The target is a bacterial polymerase nucleotidyl transferase domain-containing protein.

Target sequence: MSVSQIKTKIKKQELFLKSEFRVKKIGVFGSYSRNEQKKRSDIDILVEFSEEPGLFKFLALEEFLSQILNAKVDLVMKSALKPHIGKMILKEVNYI

Starting nanobody (numbered sequentially, like the target): EVQLVESGGGLVQAGGSLRLSCVASGISLEGKWIAWYRQPPGNERDWVATIGRMTLLYADSVKGRFTVSRDNAKNTLYLQMNSLEPEDTATYYCWDFQLEIWGQGTLVTVSS

The predicted pose of the binder on its target:
């Protein structure tokens, strides 16, 4: 699955993500954004919320994205990024 | 062939109850993220409720009145609608998030 295909699948859910998960911005980073992914690579997703969810809703979002992408998703909040790693991720993230 | 078929719509008085069914064929609904949407006359489709693997989500306008459930043995999703209001008048659809398919819809009309 390409970055373009990932973005298209997530974009189709934009209104649902915004209204029910309070997603403000969402993007792909890691191996997929660098074209270094393998067939079984986890999909690294960066998310910003307009209202940060509790743990249950965060895990539900991760499971939802894993199902629609048919792959394991590692969901990361922008607000939880450490400064050094965050700068690198923000440079490579491919926002949807 | 994968199909979702809604049923159970009809005319009901305000304050009444109705249960909608969405029967799947060609796929198992177990563990899937499936939603109910509705389209009021002359308007766009609005999200109503979703069932995921261990998750139930409801639009604010239906919380406390509507309940979504799944019967895996019958491969059927249900929407129990209580305390119906005229504003609930719409064609109700079920939708599979992964396959991106709609059912044909079932009309619910709530009279005052």
């Amino acid at each position: 699955m390409s970055v373009s295909q990932i973005k298209t699948k997530i974009k189709k859910q934009e209104l649902f993500l915004k209204s029910e998960f309070r997603v403000k911005k969402i993007g792909v980073f890691g191996s997929y954004s660098r074209n270094e992914q393998k067939k079984r690579s986890d999909i690294d997703i960066l998310v910003e919320f307009s209202e940060e969810p509790g743990l249950f809703k965060f895990l539900a979002l991760e499971e939802f994205l894993s199902q629609i992408l048919n792959a394991k998703v590692d969901l990361v909040m922008k607000s939880a990024l450490k400064p050094h790693i965050g700068k690198m991720i923000l440079k490579e993230v491919n926002y949807i | 062939e994968v199909q979702l078929v809604e049923s159970g719509g009809g005319l009901v008085q305000a304050g009444g109850s109705l249960r909608l069914s969405c029967v799947a064929s060609g796929i198992s609904l177990e563990g899937k993220w499936i939603a109910w949407y509705r389209q009021p006359p002359g308007n766009e489709r609005d999200w109503v409720a979703t069932i995921g693997r261990m998750t139930l989500l409801y639009a604010d306008s239906v919380k406390g009145r509507f309940t979504v459930s799944r019967d895996n043995a019958k491969n059927t999703l249900y929407l129990q609608m209580n305390s119906l209001e005229p504003e609930d008048t719409a064609t109700y659809y079920c939708w599979d998030f992964q396959l991106e398919i709609w059912g044909q819809g079932t009309l619910v009309t709530v009279s005052s």

All structures and binding effects here were computed, and would need to be confirmed by experiment.

## Mutant 1: K32N, Y58R, W95N

In the nanobody, K32 of CDR1 only grazed the target's Q67, while Y58 (CDR2) and W95 (CDR3) had no steady target contact. Together, these substitutions were predicted to diminish binding, and no reliable pose emerged. The contacts don't explain this, though the aromatic residues may have supported the nanobody's own structure.

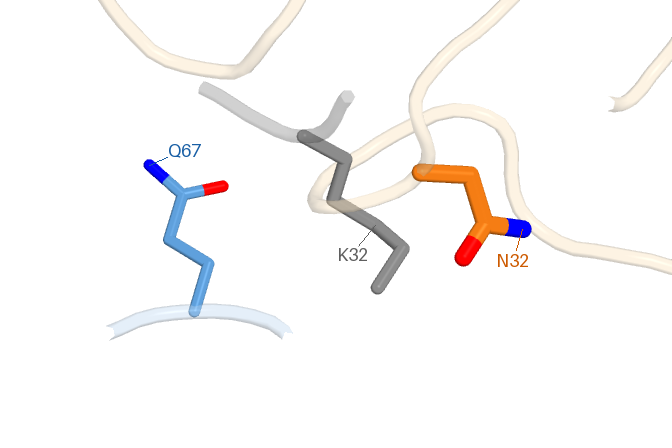
K32N near the target's Q67, with the old side chain in gray, the new one in orange and target residues in blue. These views use one predicted model apiece and draw its polar contacts as dashes; the discussion ignores those that don't recur across predictions.

## Mutant 2: F97K, Q98Y, E100Q

In CDR3, F97 packed against the target's F16 and F64, Q98 hydrogen-bonded to the backbone of its Q67, and E100 formed a salt bridge with its K12. Predicted binding was reduced, with no convincing complex. Burying a charged lysine against phenylalanines is a plausible cost, though the substitutions weren't tested separately.

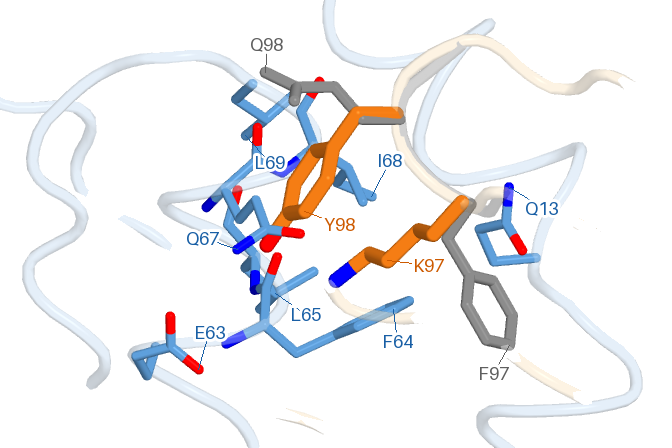
F97K and Q98Y laid onto the earlier pose, near the target's Q13, F64, Q67 and I68.

## Mutant 3: Y58W, F97L

Y58, which had no steady contact, grew larger, while F97, lying against the target's F16 and F64, became aliphatic. The pair was predicted to weaken binding and could not be placed with confidence. Leucine is hydrophobic but lacks a flat ring, which this aromatic patch may prefer. Y58W could also have contributed.

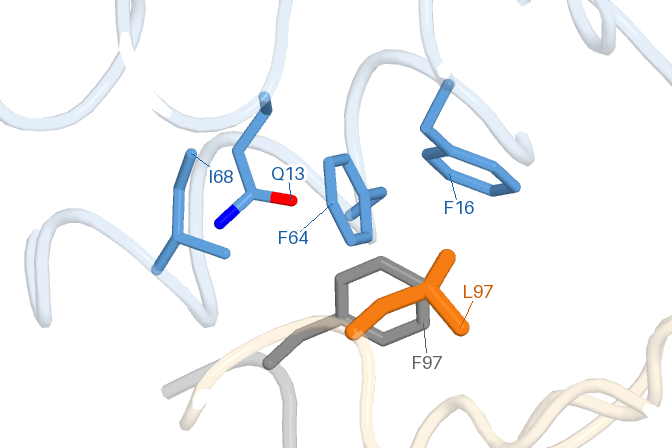
F97L with the target's Q13, F16, F64 and I68.

## Mutant 4: G31R, K32R, W33F

CDR1's G31 made a backbone hydrogen bond to the target's Q67, which K32 brushed. W33 packed against the target's F21, A60, E63, F64 and Q67, hydrogen-bonding to E63 and, through its backbone, to Q67. Predicted binding was reduced, and the pose became uncertain. Phenylalanine offers less surface than tryptophan and no ring NH for E63, and the arginines may have crowded the loop.

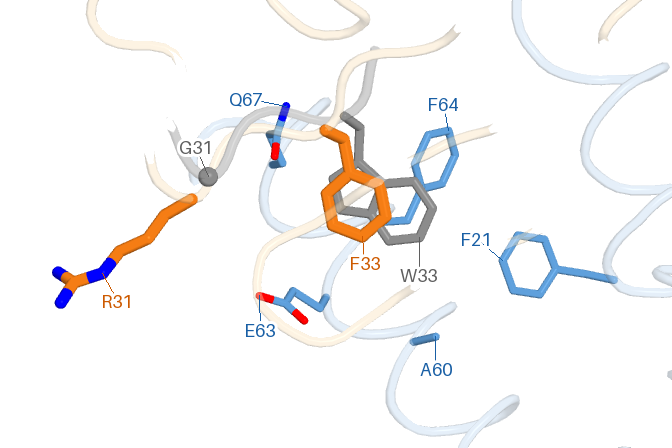
W33F and G31R with the target's F21, A60, E63, F64 and Q67.

## Mutant 5: W33F, R53K

W33 and CDR2's R53 both engaged the target's E63, by a hydrogen bond and a salt bridge respectively. Although conservative, the substitutions were predicted to diminish binding and left no dependable pose. They may have loosened the hold on E63 from both sides, since phenylalanine cannot donate the bond and lysine lacks arginine's broad guanidinium group.

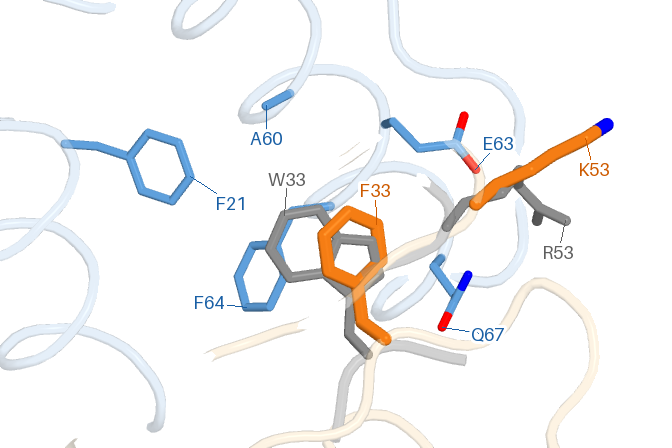
W33F and R53K with the target's F21, A60, E63, F64 and Q67.

## Mutant 6: G31R, L57K, Y58E

G31 bonded to the target's Q67 through its backbone, CDR2's L57 rested on the target's F21, and Y58 had no steady partner. This mutant was predicted to weaken binding, and its placement was unresolved. Losing glycine's flexibility or putting a charge beside F21 might be responsible. The starting nanobody remained the working design.

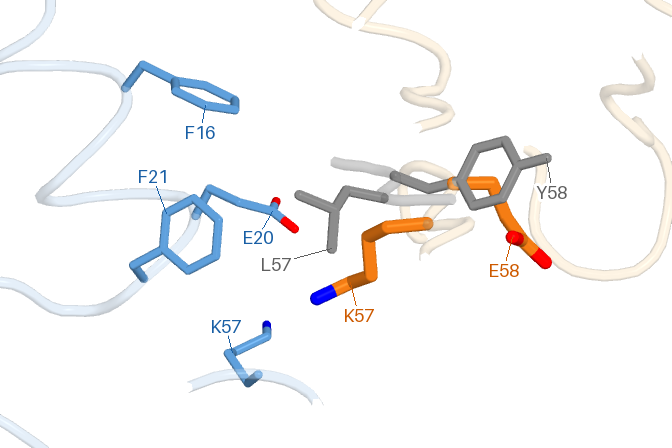
L57K and Y58E with the target's F16, E20, F21 and K57.

## Mutant 7: T55I, L57N, E100Q

In CDR2, T55 touched the target's A60 and L57 its F21, while CDR3's E100 paired with its K12. The combination was predicted to boost binding greatly and became the working design.

I55 reached the target's F56 as well as A60, N57 hydrogen-bonded to its E20, and Q100 still lay against K12 without the salt bridge. Elsewhere, M54 gained contact with the target's F56, W33 with its F16, and F97 made a backbone hydrogen bond to its Q13. W33 stopped packing against A60 and E63, and framework W47 left E20. The gain may reflect CDR2 matching the surface better, hydrophobic toward F56 and polar toward E20, but no substitution can be credited alone.

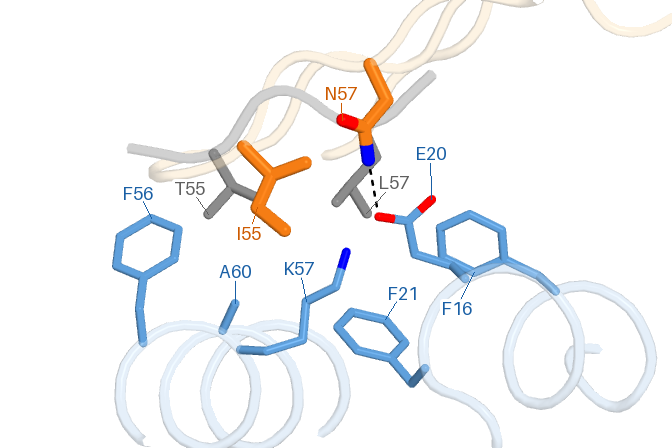
T55I and L57N with the target's F16, E20, F21, F56, K57 and A60.

## Mutant 8: W33F, I55A, F97Y

W33 and F97 both packed against the target's F16 and F64, W33 also bonded to its E63, and I55 covered its F56 and A60. Predicted binding was sharply reduced, with no trustworthy pose. Shrinking both W33 and I55 probably removed too much packing surface, while the effect of the added tyrosine hydroxyl could not be separated out.

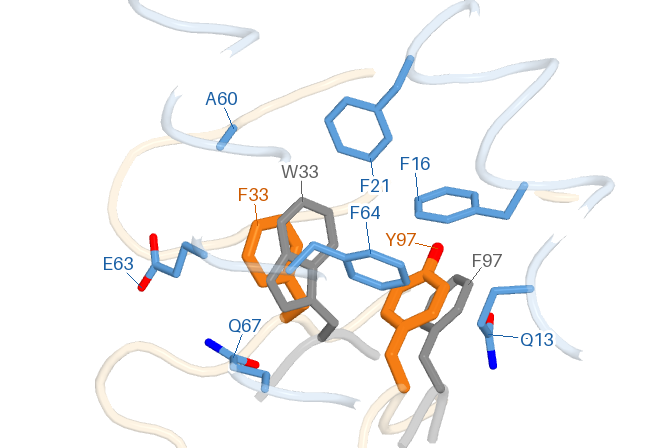
W33F and F97Y with the target's Q13, F16, F21, A60, E63, F64 and Q67.

## Mutant 9: R53K, N57L

R53 formed a salt bridge with the target's E63, and N57 a hydrogen bond with its E20. Replacing them was predicted to diminish binding. K53 still touched E63 but made no salt bridge, and L57 only skimmed the target's F16 and K57. W33 regained contact with the target's A60 and W47 with its E20, which apparently did not make up for the lost polar bonds.

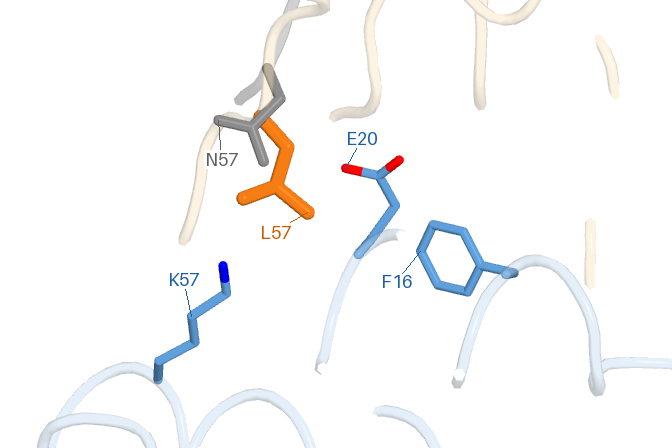
N57L with the target's F16, E20 and K57.

## Mutant 10: R53N, I55H, N57L

These CDR2 positions held the target's E63 (R53), F56 and A60 (I55), and E20 (N57). The mutant was predicted to weaken binding substantially, and no clear binding mode remained. Each substitution plausibly mismatched its partner: asparagine has no charge for E63, histidine is rather polar for F56 and A60, and leucine's side chain cannot hydrogen-bond to E20.

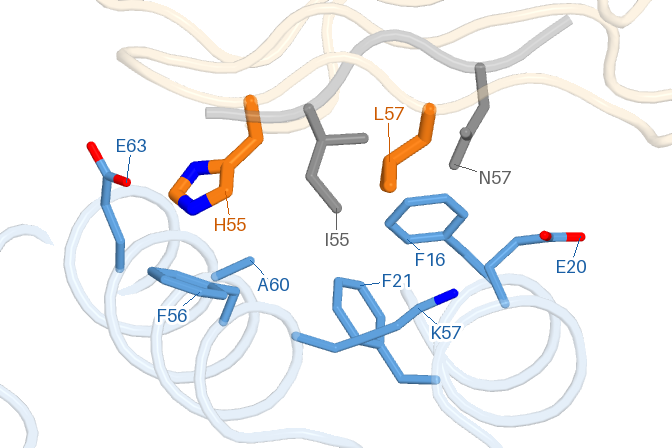
I55H and N57L with the target's F16, E20, F56, A60 and E63.

## Mutant 11: M54L, N57R, F97R

M54 lay against the target's F56, N57 bonded to its E20, and F97 sat on its F16 and F64. Predicted binding was greatly reduced, and the complex could not be modelled reliably. As with lysine earlier, a charge at position 97 probably suited the phenylalanines poorly, although the CDR2 substitutions may share the blame.

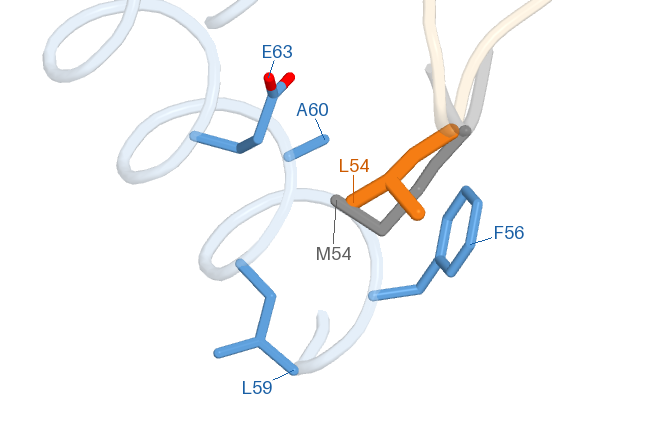
M54L laid onto the earlier pose, with the target's F56, L59, A60 and E63.

## Mutant 12: I55T, F97Y

I55 packed against the target's F56 and A60, and F97 against its F16 and F64, with a backbone hydrogen bond to its Q13. These substitutions were predicted to strengthen binding and were carried into the working design.

Y97 kept the phenylalanine's contacts, T55 only grazed the target's E20, F56 and A60, and W33 regained A60. The contacts don't readily explain the gain. They do show that tyrosine could fit here, which points to W33F or I55A as the trouble in mutant 8.

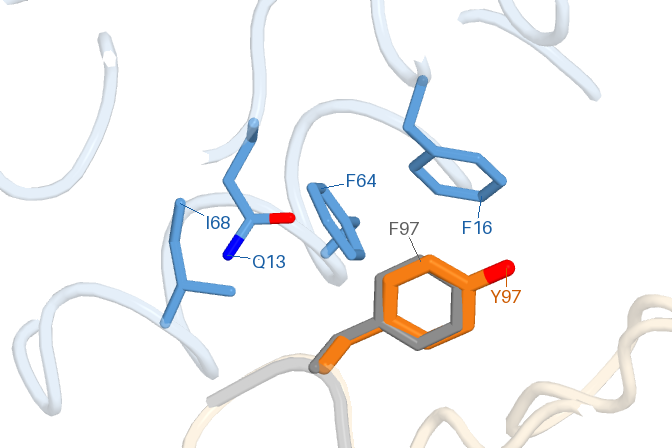
F97Y with the target's Q13, F16, F64 and I68.

## Mutant 13: I34M, M54D, T55I

CDR1's I34 had no steady target contact, M54 touched the target's F56, and T55 sat loosely by its F56 and A60. Predicted binding was improved, making this the working design.

I55 again packed against F56 and A60, D54 kept the F56 contact, and M34 stayed off the target. K32 also settled against the target's Q67, and Q100 against its K12. Restored hydrophobic packing may have helped, but threonine had done well in mutant 12, so M34 or D54 may have mattered too, perhaps by shaping their loops.

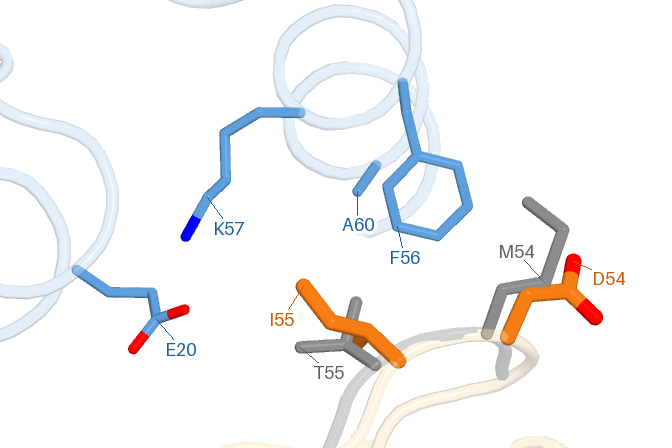
T55I and M54D with the target's E20, F56, K57 and A60.

## Mutant 14: G31D, D54P, Y97F

G31 made its backbone bond to the target's Q67, D54 touched its F56, and Y97 engaged its Q13, F16 and F64. The substitutions were predicted to diminish binding. Each new residue kept those contacts, but K32 no longer packed against Q67, and R53 lost its salt bridge to the target's E63. Replacing a glycine and adding a proline may have shifted these immediate neighbours, though removing the tyrosine hydroxyl could also have counted.

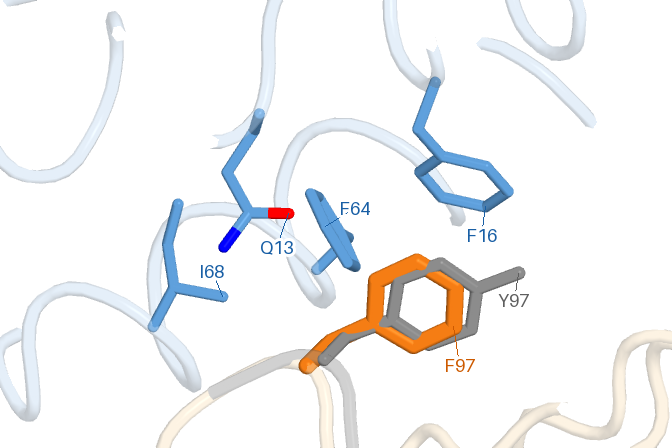
Y97F with the target's Q13, F16, F64 and I68.

## Mutant 15: N57H, Y97S

N57 packed against and hydrogen-bonded to the target's E20, while Y97 covered its F16 and F64. Predicted binding was markedly reduced, with no well-defined pose. Serine keeps a hydroxyl but loses the ring, probably leaving the phenylalanines uncovered. Histidine may also have fitted E20 less well than asparagine.

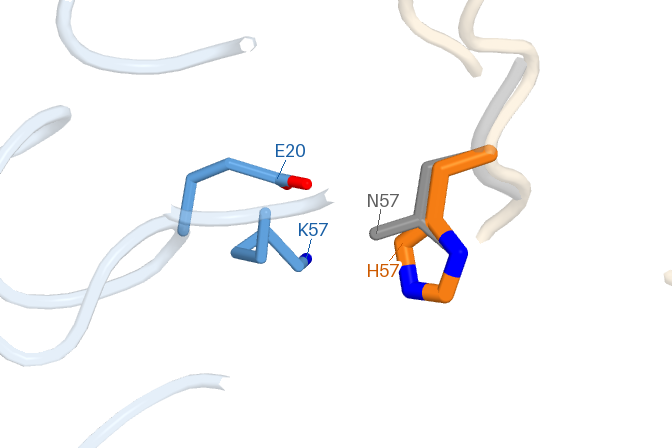
N57H laid onto the earlier pose, with the target's E20 and K57.

## Mutant 16: W33L, R53M, Y97Q

W33 and Y97 shared the target's F16 and F64, and W33 and R53 both bonded to its E63. This mutant was predicted to weaken binding severely and gave no credible complex. Stripping out the aromatic rings along with the polar partners of E63 likely dismantled the core of the interface.

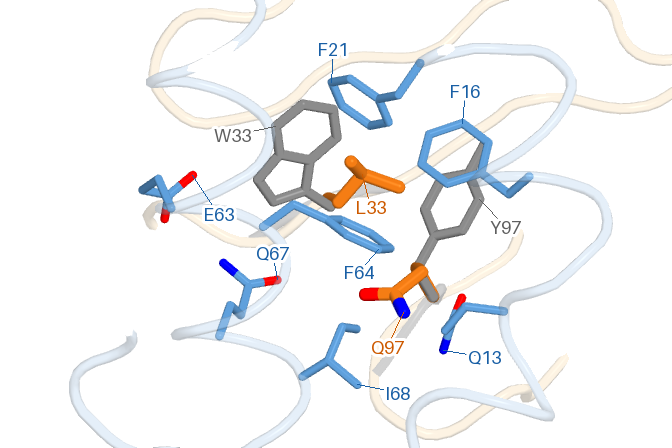
W33L and Y97Q laid onto the earlier pose, with the target's F16, F21, E63, F64 and Q67.

## The final design and what the predictions favor

Mutant 13 was the best overall, carrying I34M, M54D, T55I, L57N, F97Y and E100Q. It had a confidently modelled interface and was predicted to bind far more strongly than the starting nanobody.

Final sequence: EVQLVESGGGLVQAGGSLRLSCVASGISLEGKWMAWYRQPPGNERDWVATIGRDILNYADSVKGRFTVSRDNAKNTLYLQMNSLEPEDTATYYCWDYQLQIWGQGTLVTVSS

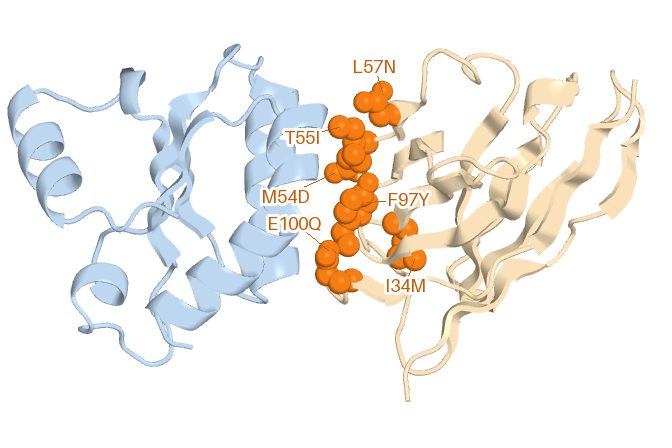
The final complex, with the target in pale blue, the nanobody in pale orange and side chains that differ from the start as orange spheres.

Every mutant combined substitutions, so the preferences at single positions are inferences. The predictions favor aromatic rings against the target's helical F16 and F64: tryptophan at nanobody position 33, which also reaches the target's F21 and bonds to its E63, and tyrosine or phenylalanine at 97.

Around that core, they favor arginine at 53 for the target's E63, asparagine at 57 for its E20, and isoleucine at 55 for its F56 and A60, though threonine was tolerated there. The target's Q67 was held by hydrogen bonds from the G31 and W33 backbones and from Q98. Position 54 accepted methionine or aspartate, and the salt bridge from position 100 to the target's K12 appeared dispensable.

The predictions argue against shrinking W33, putting a non-aromatic residue at 97, or replacing G31 or R53, even with lysine in the latter case.